User: The target is a bacterial RidA family protein, and the binder is a nanobody.

Target sequence: MSHHLEYVHGAGDDPRYNMPYTPAIKVHSGKLVYLAGVTAAPIYHSHPHVPAEFDGIPTDPGAQAELTMRNLRNVLRAAGGDLDDVVELTRFIVDLDKNQDAINAVMARHLGTHRPASTSVEVVRLATDPRLVLELAAVAAVPA

Starting nanobody, numbered sequentially: EVQLVESGGGLVQAGGSLRLSCVASGITISDDALAWYRQPPGNERDWVATIYLDATHYADSVKGRFTVSRDNAKNTLYLQMNSLEPEDTATYYCWDFDNVIWGQGTLVTVSS

Model: Every structure and binding effect discussed here is a computed prediction, not a measurement.

User: What happens on changing the binder's phenylalanine 97 to tyrosine, in CDR3?

Model: It ties with the starting design in silico, so that design remains the baseline. Phe97 rests against the target's Ala40, Ala41, Pro42, Leu67 and Arg70, while Tyr97 keeps only Leu67. Since the result holds steady, the other contacts may contribute little.

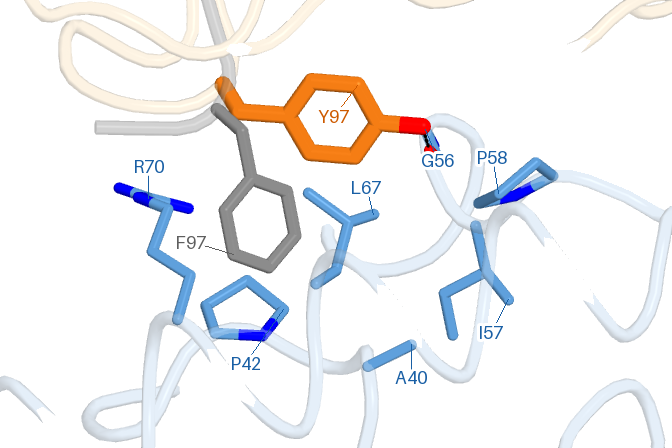
Phenylalanine 97 to tyrosine near the target's Pro42, Leu67 and Arg70, with the old side chain gray, the new one orange and target residues blue. Each close-up shows one of several predicted models, with close polar atoms joined by dashes; some don't hold up in repeat predictions, and the text doesn't count them.

User: What about alanine 33 to glutamine in CDR1, together with tyrosine 52 to phenylalanine in CDR2?

Model: The pair underperforms by a wide margin in silico and is dropped. In the baseline, Ala33 touches the target's Arg70, and Tyr52 lies against Glu66 and Arg70. The variant has no reliable predicted placement. Glutamine might crowd Arg70, but this step cannot separate the two replacements.

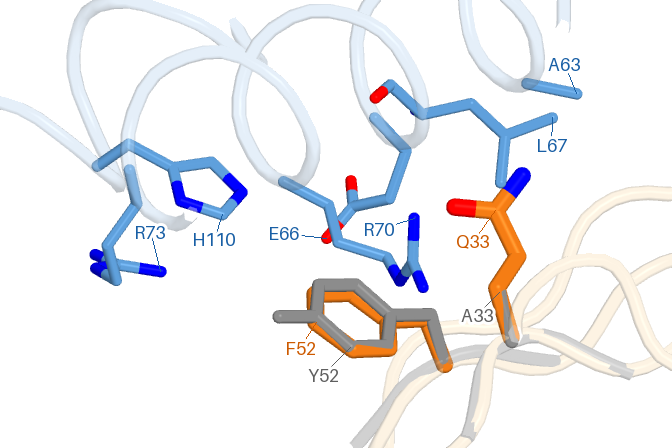
Alanine 33 to glutamine and tyrosine 52 to phenylalanine, laid onto the baseline's pose near the target's Glu66 and Arg70.

User: And histidine 57 to leucine, also in CDR2?

Model: In silico, this falls far below the baseline. His57 sits against Gly62 and Ala63 on a target helix, and with leucine the binding position becomes uncertain. A flat ring with polar atoms may suit that surface better than a branched hydrocarbon.

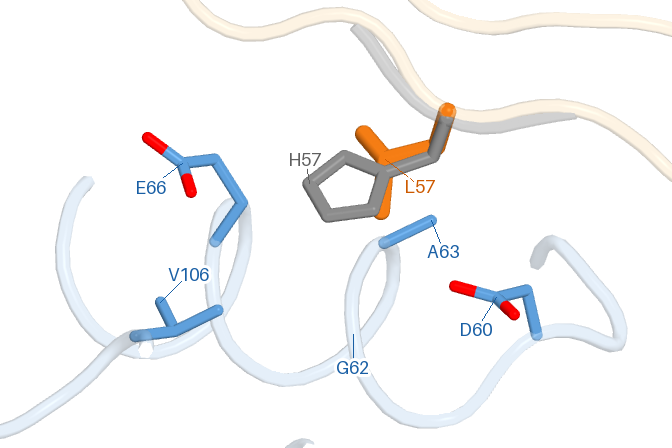
Histidine 57 to leucine, overlaid on the baseline's pose beside the target's Gly62, Ala63 and Glu66.

User: Suppose we combine tyrosine 52 to glutamine with phenylalanine 97 to glutamine?

Model: That design underperforms heavily in silico. Both original rings touch the target's Arg70, with Tyr52 also meeting Glu66 and Phe97 reaching Leu67 and the Pro42 loop. With flexible amides in their place, no dependable complex emerges. Lost packing is a plausible cause, though either replacement could be responsible.

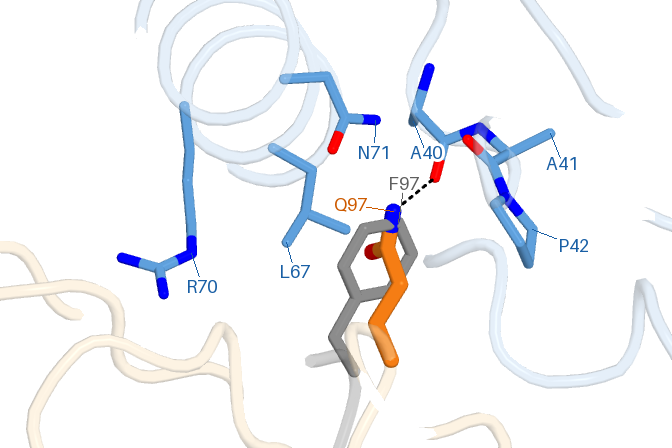
Phenylalanine 97 to glutamine, one of the two replacements, near the target's Pro42, Leu67 and Arg70.

User: How does tyrosine 52 to phenylalanine do alone?

Model: It underperforms in silico, though less severely than when paired with Gln33. Only a hydroxyl is removed, yet the placement against the target's Glu66 and Arg70 becomes unreliable. A large ring may fit between those charged residues better with a polar tip, but Tyr52 shows no hydrogen bond to the target that would confirm this.

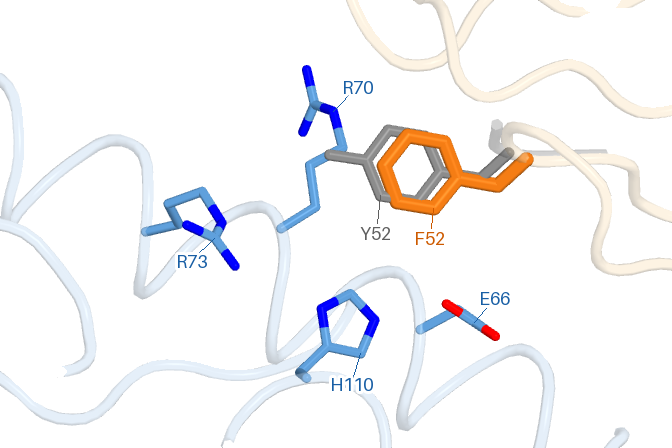
Tyrosine 52 to phenylalanine beside the target's Glu66, Arg70 and Arg73.

User: What does phenylalanine 97 to glutamate do?

Model: The result is essentially unchanged in silico, and the baseline keeps Phe97. Of the ring's target contacts, Glu97 retains only Arg70. A negative charge near arginine could offset the lost packing, although no salt bridge is predicted.

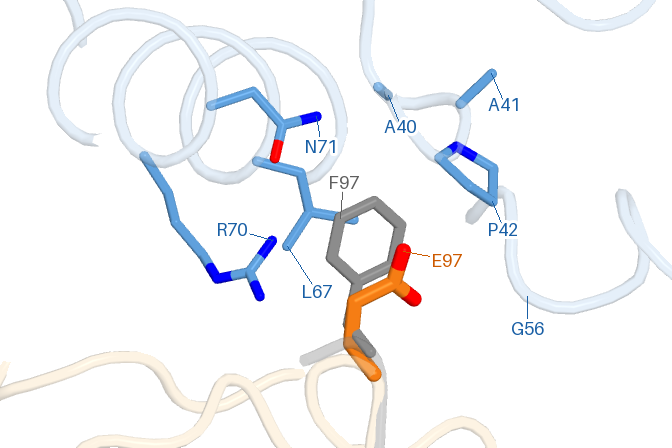
Phenylalanine 97 to glutamate among the target's Pro42, Leu67 and Arg70.

User: What if tyrosine 52 to phenylalanine comes with tryptophan 95 to isoleucine, in CDR3?

Model: Together they underperform badly in silico. The baseline has Tyr52 against the target's Glu66 and Arg70 and Trp95 over Gly56, while the variant cannot be placed with confidence. The loss exceeds that of Phe52 alone, suggesting that Ile95 adds harm. Glycine leaves the backbone exposed, and a broad ring probably covers it better.

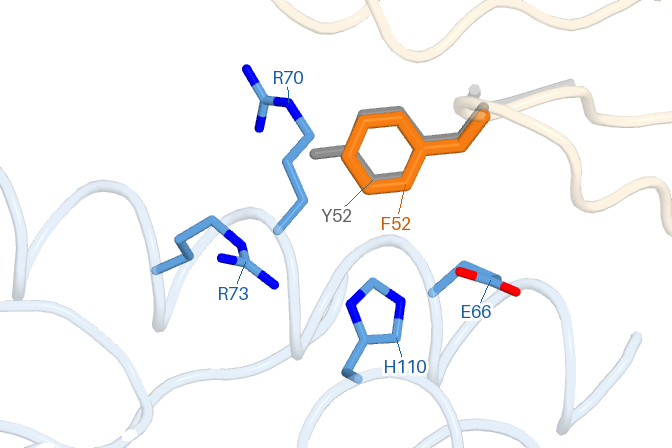
Tyrosine 52 to phenylalanine, one of the two replacements, near the target's Glu66 and Arg70.

User: How about aspartate 98 to glutamate, in CDR3?

Model: It performs on a par with the baseline in silico, so Asp98 stays. Both acids lie against the target's Arg70 and form a salt bridge with it. Arginine's flexibility probably accommodates the extra length.

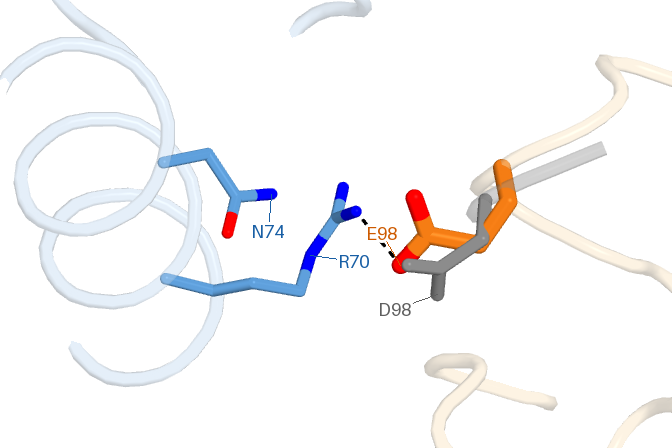
Aspartate 98 to glutamate beside the target's Arg70 and Asn74.

User: And phenylalanine 97 to leucine?

Model: Leucine underperforms in silico. The ring's contacts around the target's Pro42, Leu67 and Arg70 give way to an uncertain binding position. The contacts do not explain why leucine hurts when tyrosine and glutamate are tolerated, but hydrophobicity alone seems insufficient.

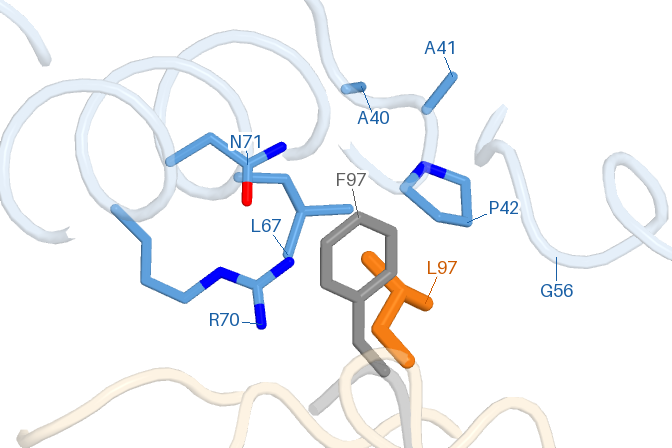
Phenylalanine 97 to leucine near the target's Pro42, Leu67 and Arg70.

User: What comes of aspartate 32 to arginine in CDR1, plus histidine 57 to tyrosine?

Model: This pair outperforms the baseline in silico, and both replacements carry forward. Neither Asp32 nor Arg32 makes lasting contact with the target. Tyr57 keeps histidine's contacts with the target's Gly62 and Ala63, extends to Glu66 and Val106, and hydrogen bonds to Glu66 and Arg109.

A longer ring with a hydroxyl that can donate and accept hydrogen bonds suits this mixed surface, which also fits leucine's poor showing. Still, neither replacement is tested alone, so the gain belongs to the pair.

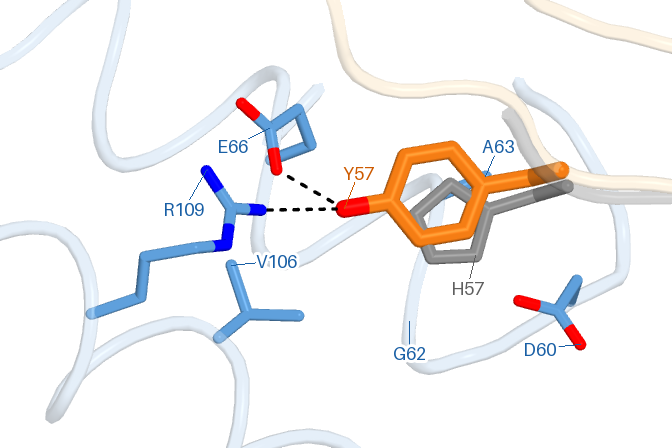
Histidine 57 to tyrosine among the target's Gly62, Ala63, Glu66, Val106 and Arg109.

User: On that baseline, what does tyrosine 52 to valine do?

Model: Valine outperforms tyrosine in silico and joins the baseline. It still touches the target's Glu66 and Arg70, and the binder's Asp31 gains a hydrogen bond from its backbone to Arg70. The smaller side chain may let CDR1 settle against the arginine.

So position 52 needs neither a ring nor a hydroxyl here. Phenylalanine may fare poorly because it keeps the bulk without the polar tip, though it is tested only in the earlier background.

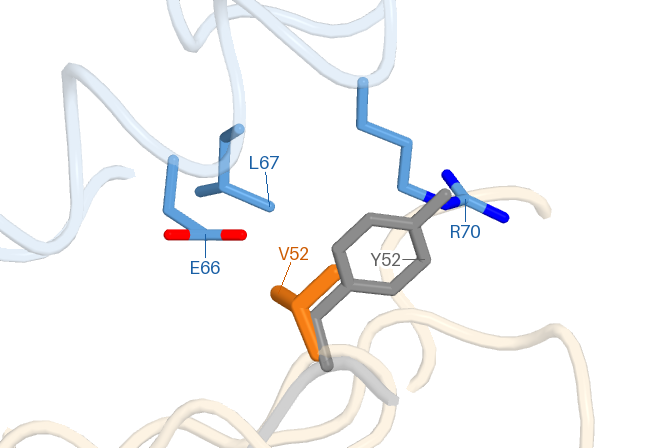
Tyrosine 52 to valine beside the target's Glu66, Leu67 and Arg70.

User: What about aspartate 98 to glycine?

Model: The design underperforms sharply in silico. Glycine cannot make Asp98's salt bridge to the target's Arg70, and no convincing complex is predicted. The missing charge is a likely cause, though glycine could also loosen CDR3.

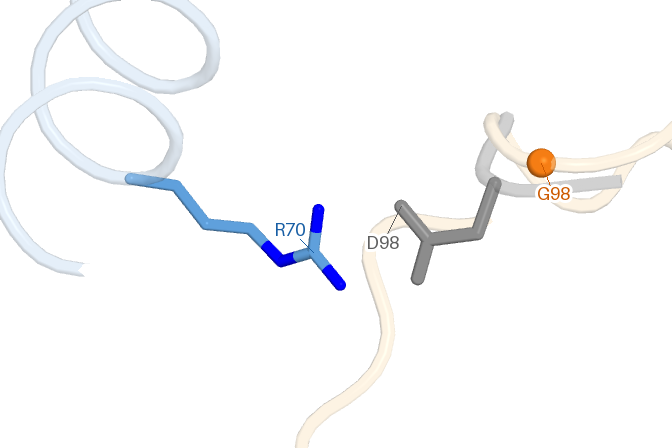
Aspartate 98 to glycine next to the target's Arg70.

User: And aspartate 98 to tryptophan?

Model: This also underperforms by a large margin in silico, leaving Asp98 in place. The acid that pairs with the target's Arg70 is gone, and the placement is again unreliable. Since tiny and bulky neutral residues both do poorly while glutamate is tolerated, negative charge appears to be what matters.

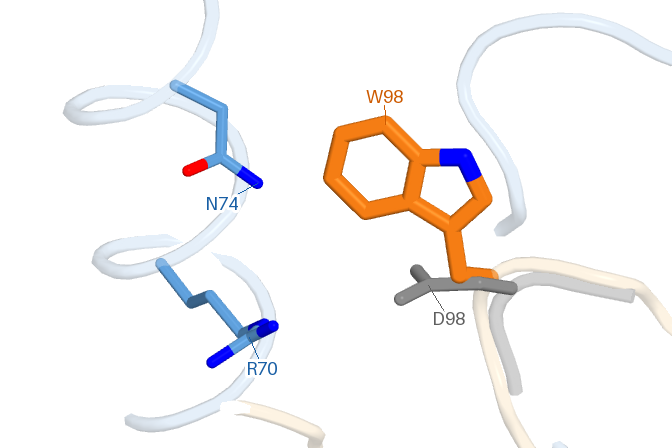
Aspartate 98 to tryptophan near the target's Arg70 and Asn74.

User: How does valine 100 to lysine fare, in CDR3?

Model: It outperforms in silico, giving a new baseline. Val100 touches the target's Pro42 and Glu53. Lys100 keeps those contacts and adds a hydrogen bond to the backbone of Tyr44. Its long hydrocarbon stem can apparently preserve the packing while its amine reaches the loop. Nearby Glu53 may also favor a positive charge, although no salt bridge appears.

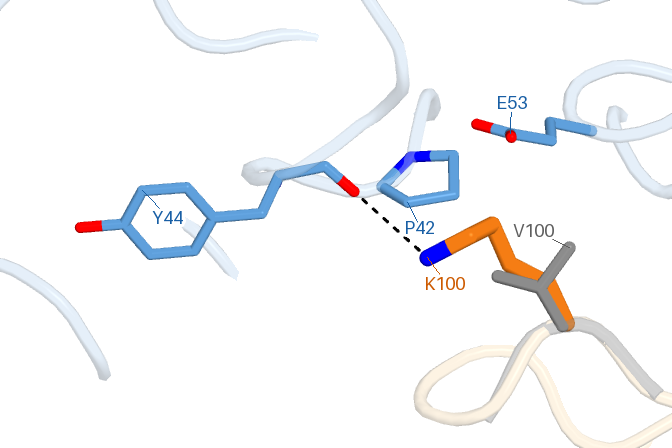
Valine 100 to lysine among the target's Pro42, Tyr44 and Glu53.

User: What does phenylalanine 97 to glutamate do in this background?

Model: Here it underperforms in silico, so Phe97 stays. In this baseline Phe97 touches only the target's Leu67, as does Glu97, and the differences lie elsewhere. The binder's Lys100 loses its hydrogen bond to Tyr44 and its contact with Glu53, and Ala55 leaves Glu66, while Trp47 picks up Thr59.

Glutamate may shift the binder enough to disturb those interactions. A replacement that is neutral in one background can be costly in another.

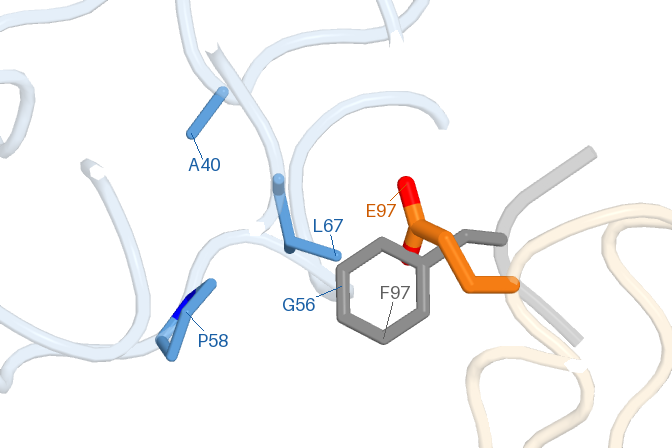
Phenylalanine 97 to glutamate near the target's Ala40, Gly56, Pro58 and Leu67.

User: Which design is best overall?

Model: The one combining aspartate 32 to arginine, tyrosine 52 to valine, histidine 57 to tyrosine and valine 100 to lysine. It far outperforms the starting design in silico, with moderate confidence in its predicted interface.

Final sequence: EVQLVESGGGLVQAGGSLRLSCVASGITISDRALAWYRQPPGNERDWVATIVLDATYYADSVKGRFTVSRDNAKNTLYLQMNSLEPEDTATYYCWDFDNKIWGQGTLVTVSS

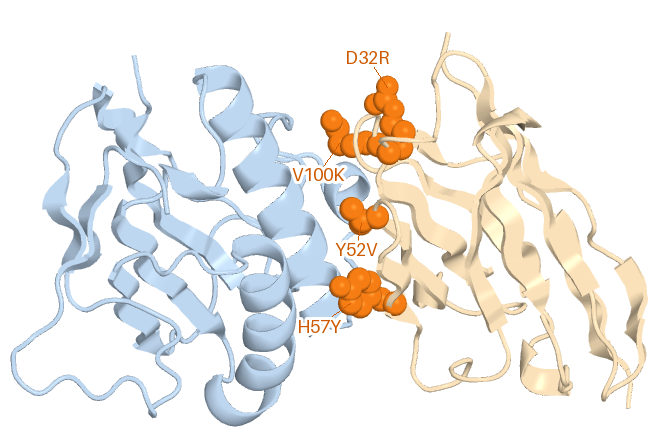
The whole final complex, with the target pale blue, the binder pale orange and side chains that differ from the start as orange spheres.

User: What does this target want from a binder?

Model: The predictions favor a binder organized around the target's Arg70, with an acid at binder position 98 for the salt bridge. They favor compact neighbors, Ala33 and Val52, which may leave room for Asp31's backbone to reach that arginine. At 57 they favor a polar aromatic: tyrosine, introduced alongside Arg32, covers the target's Gly62 and Ala63 and hydrogen bonds to Glu66 and Arg109.

Along the target's loops, the favored design uses lysine at 100 to reach Tyr44's backbone. It also retains aromatic residues, with Tyr37 and Trp95 against the target's Gly56, Trp47 over Pro58 and Asp60, and Trp102 on Asp55, though none of these is tested alone. Phe97 stays against the target's Leu67.

The predictions disfavor removing the acid at 98, leucine at 57 or 97, phenylalanine at 52, and glutamate at 97 once the other replacements are in place.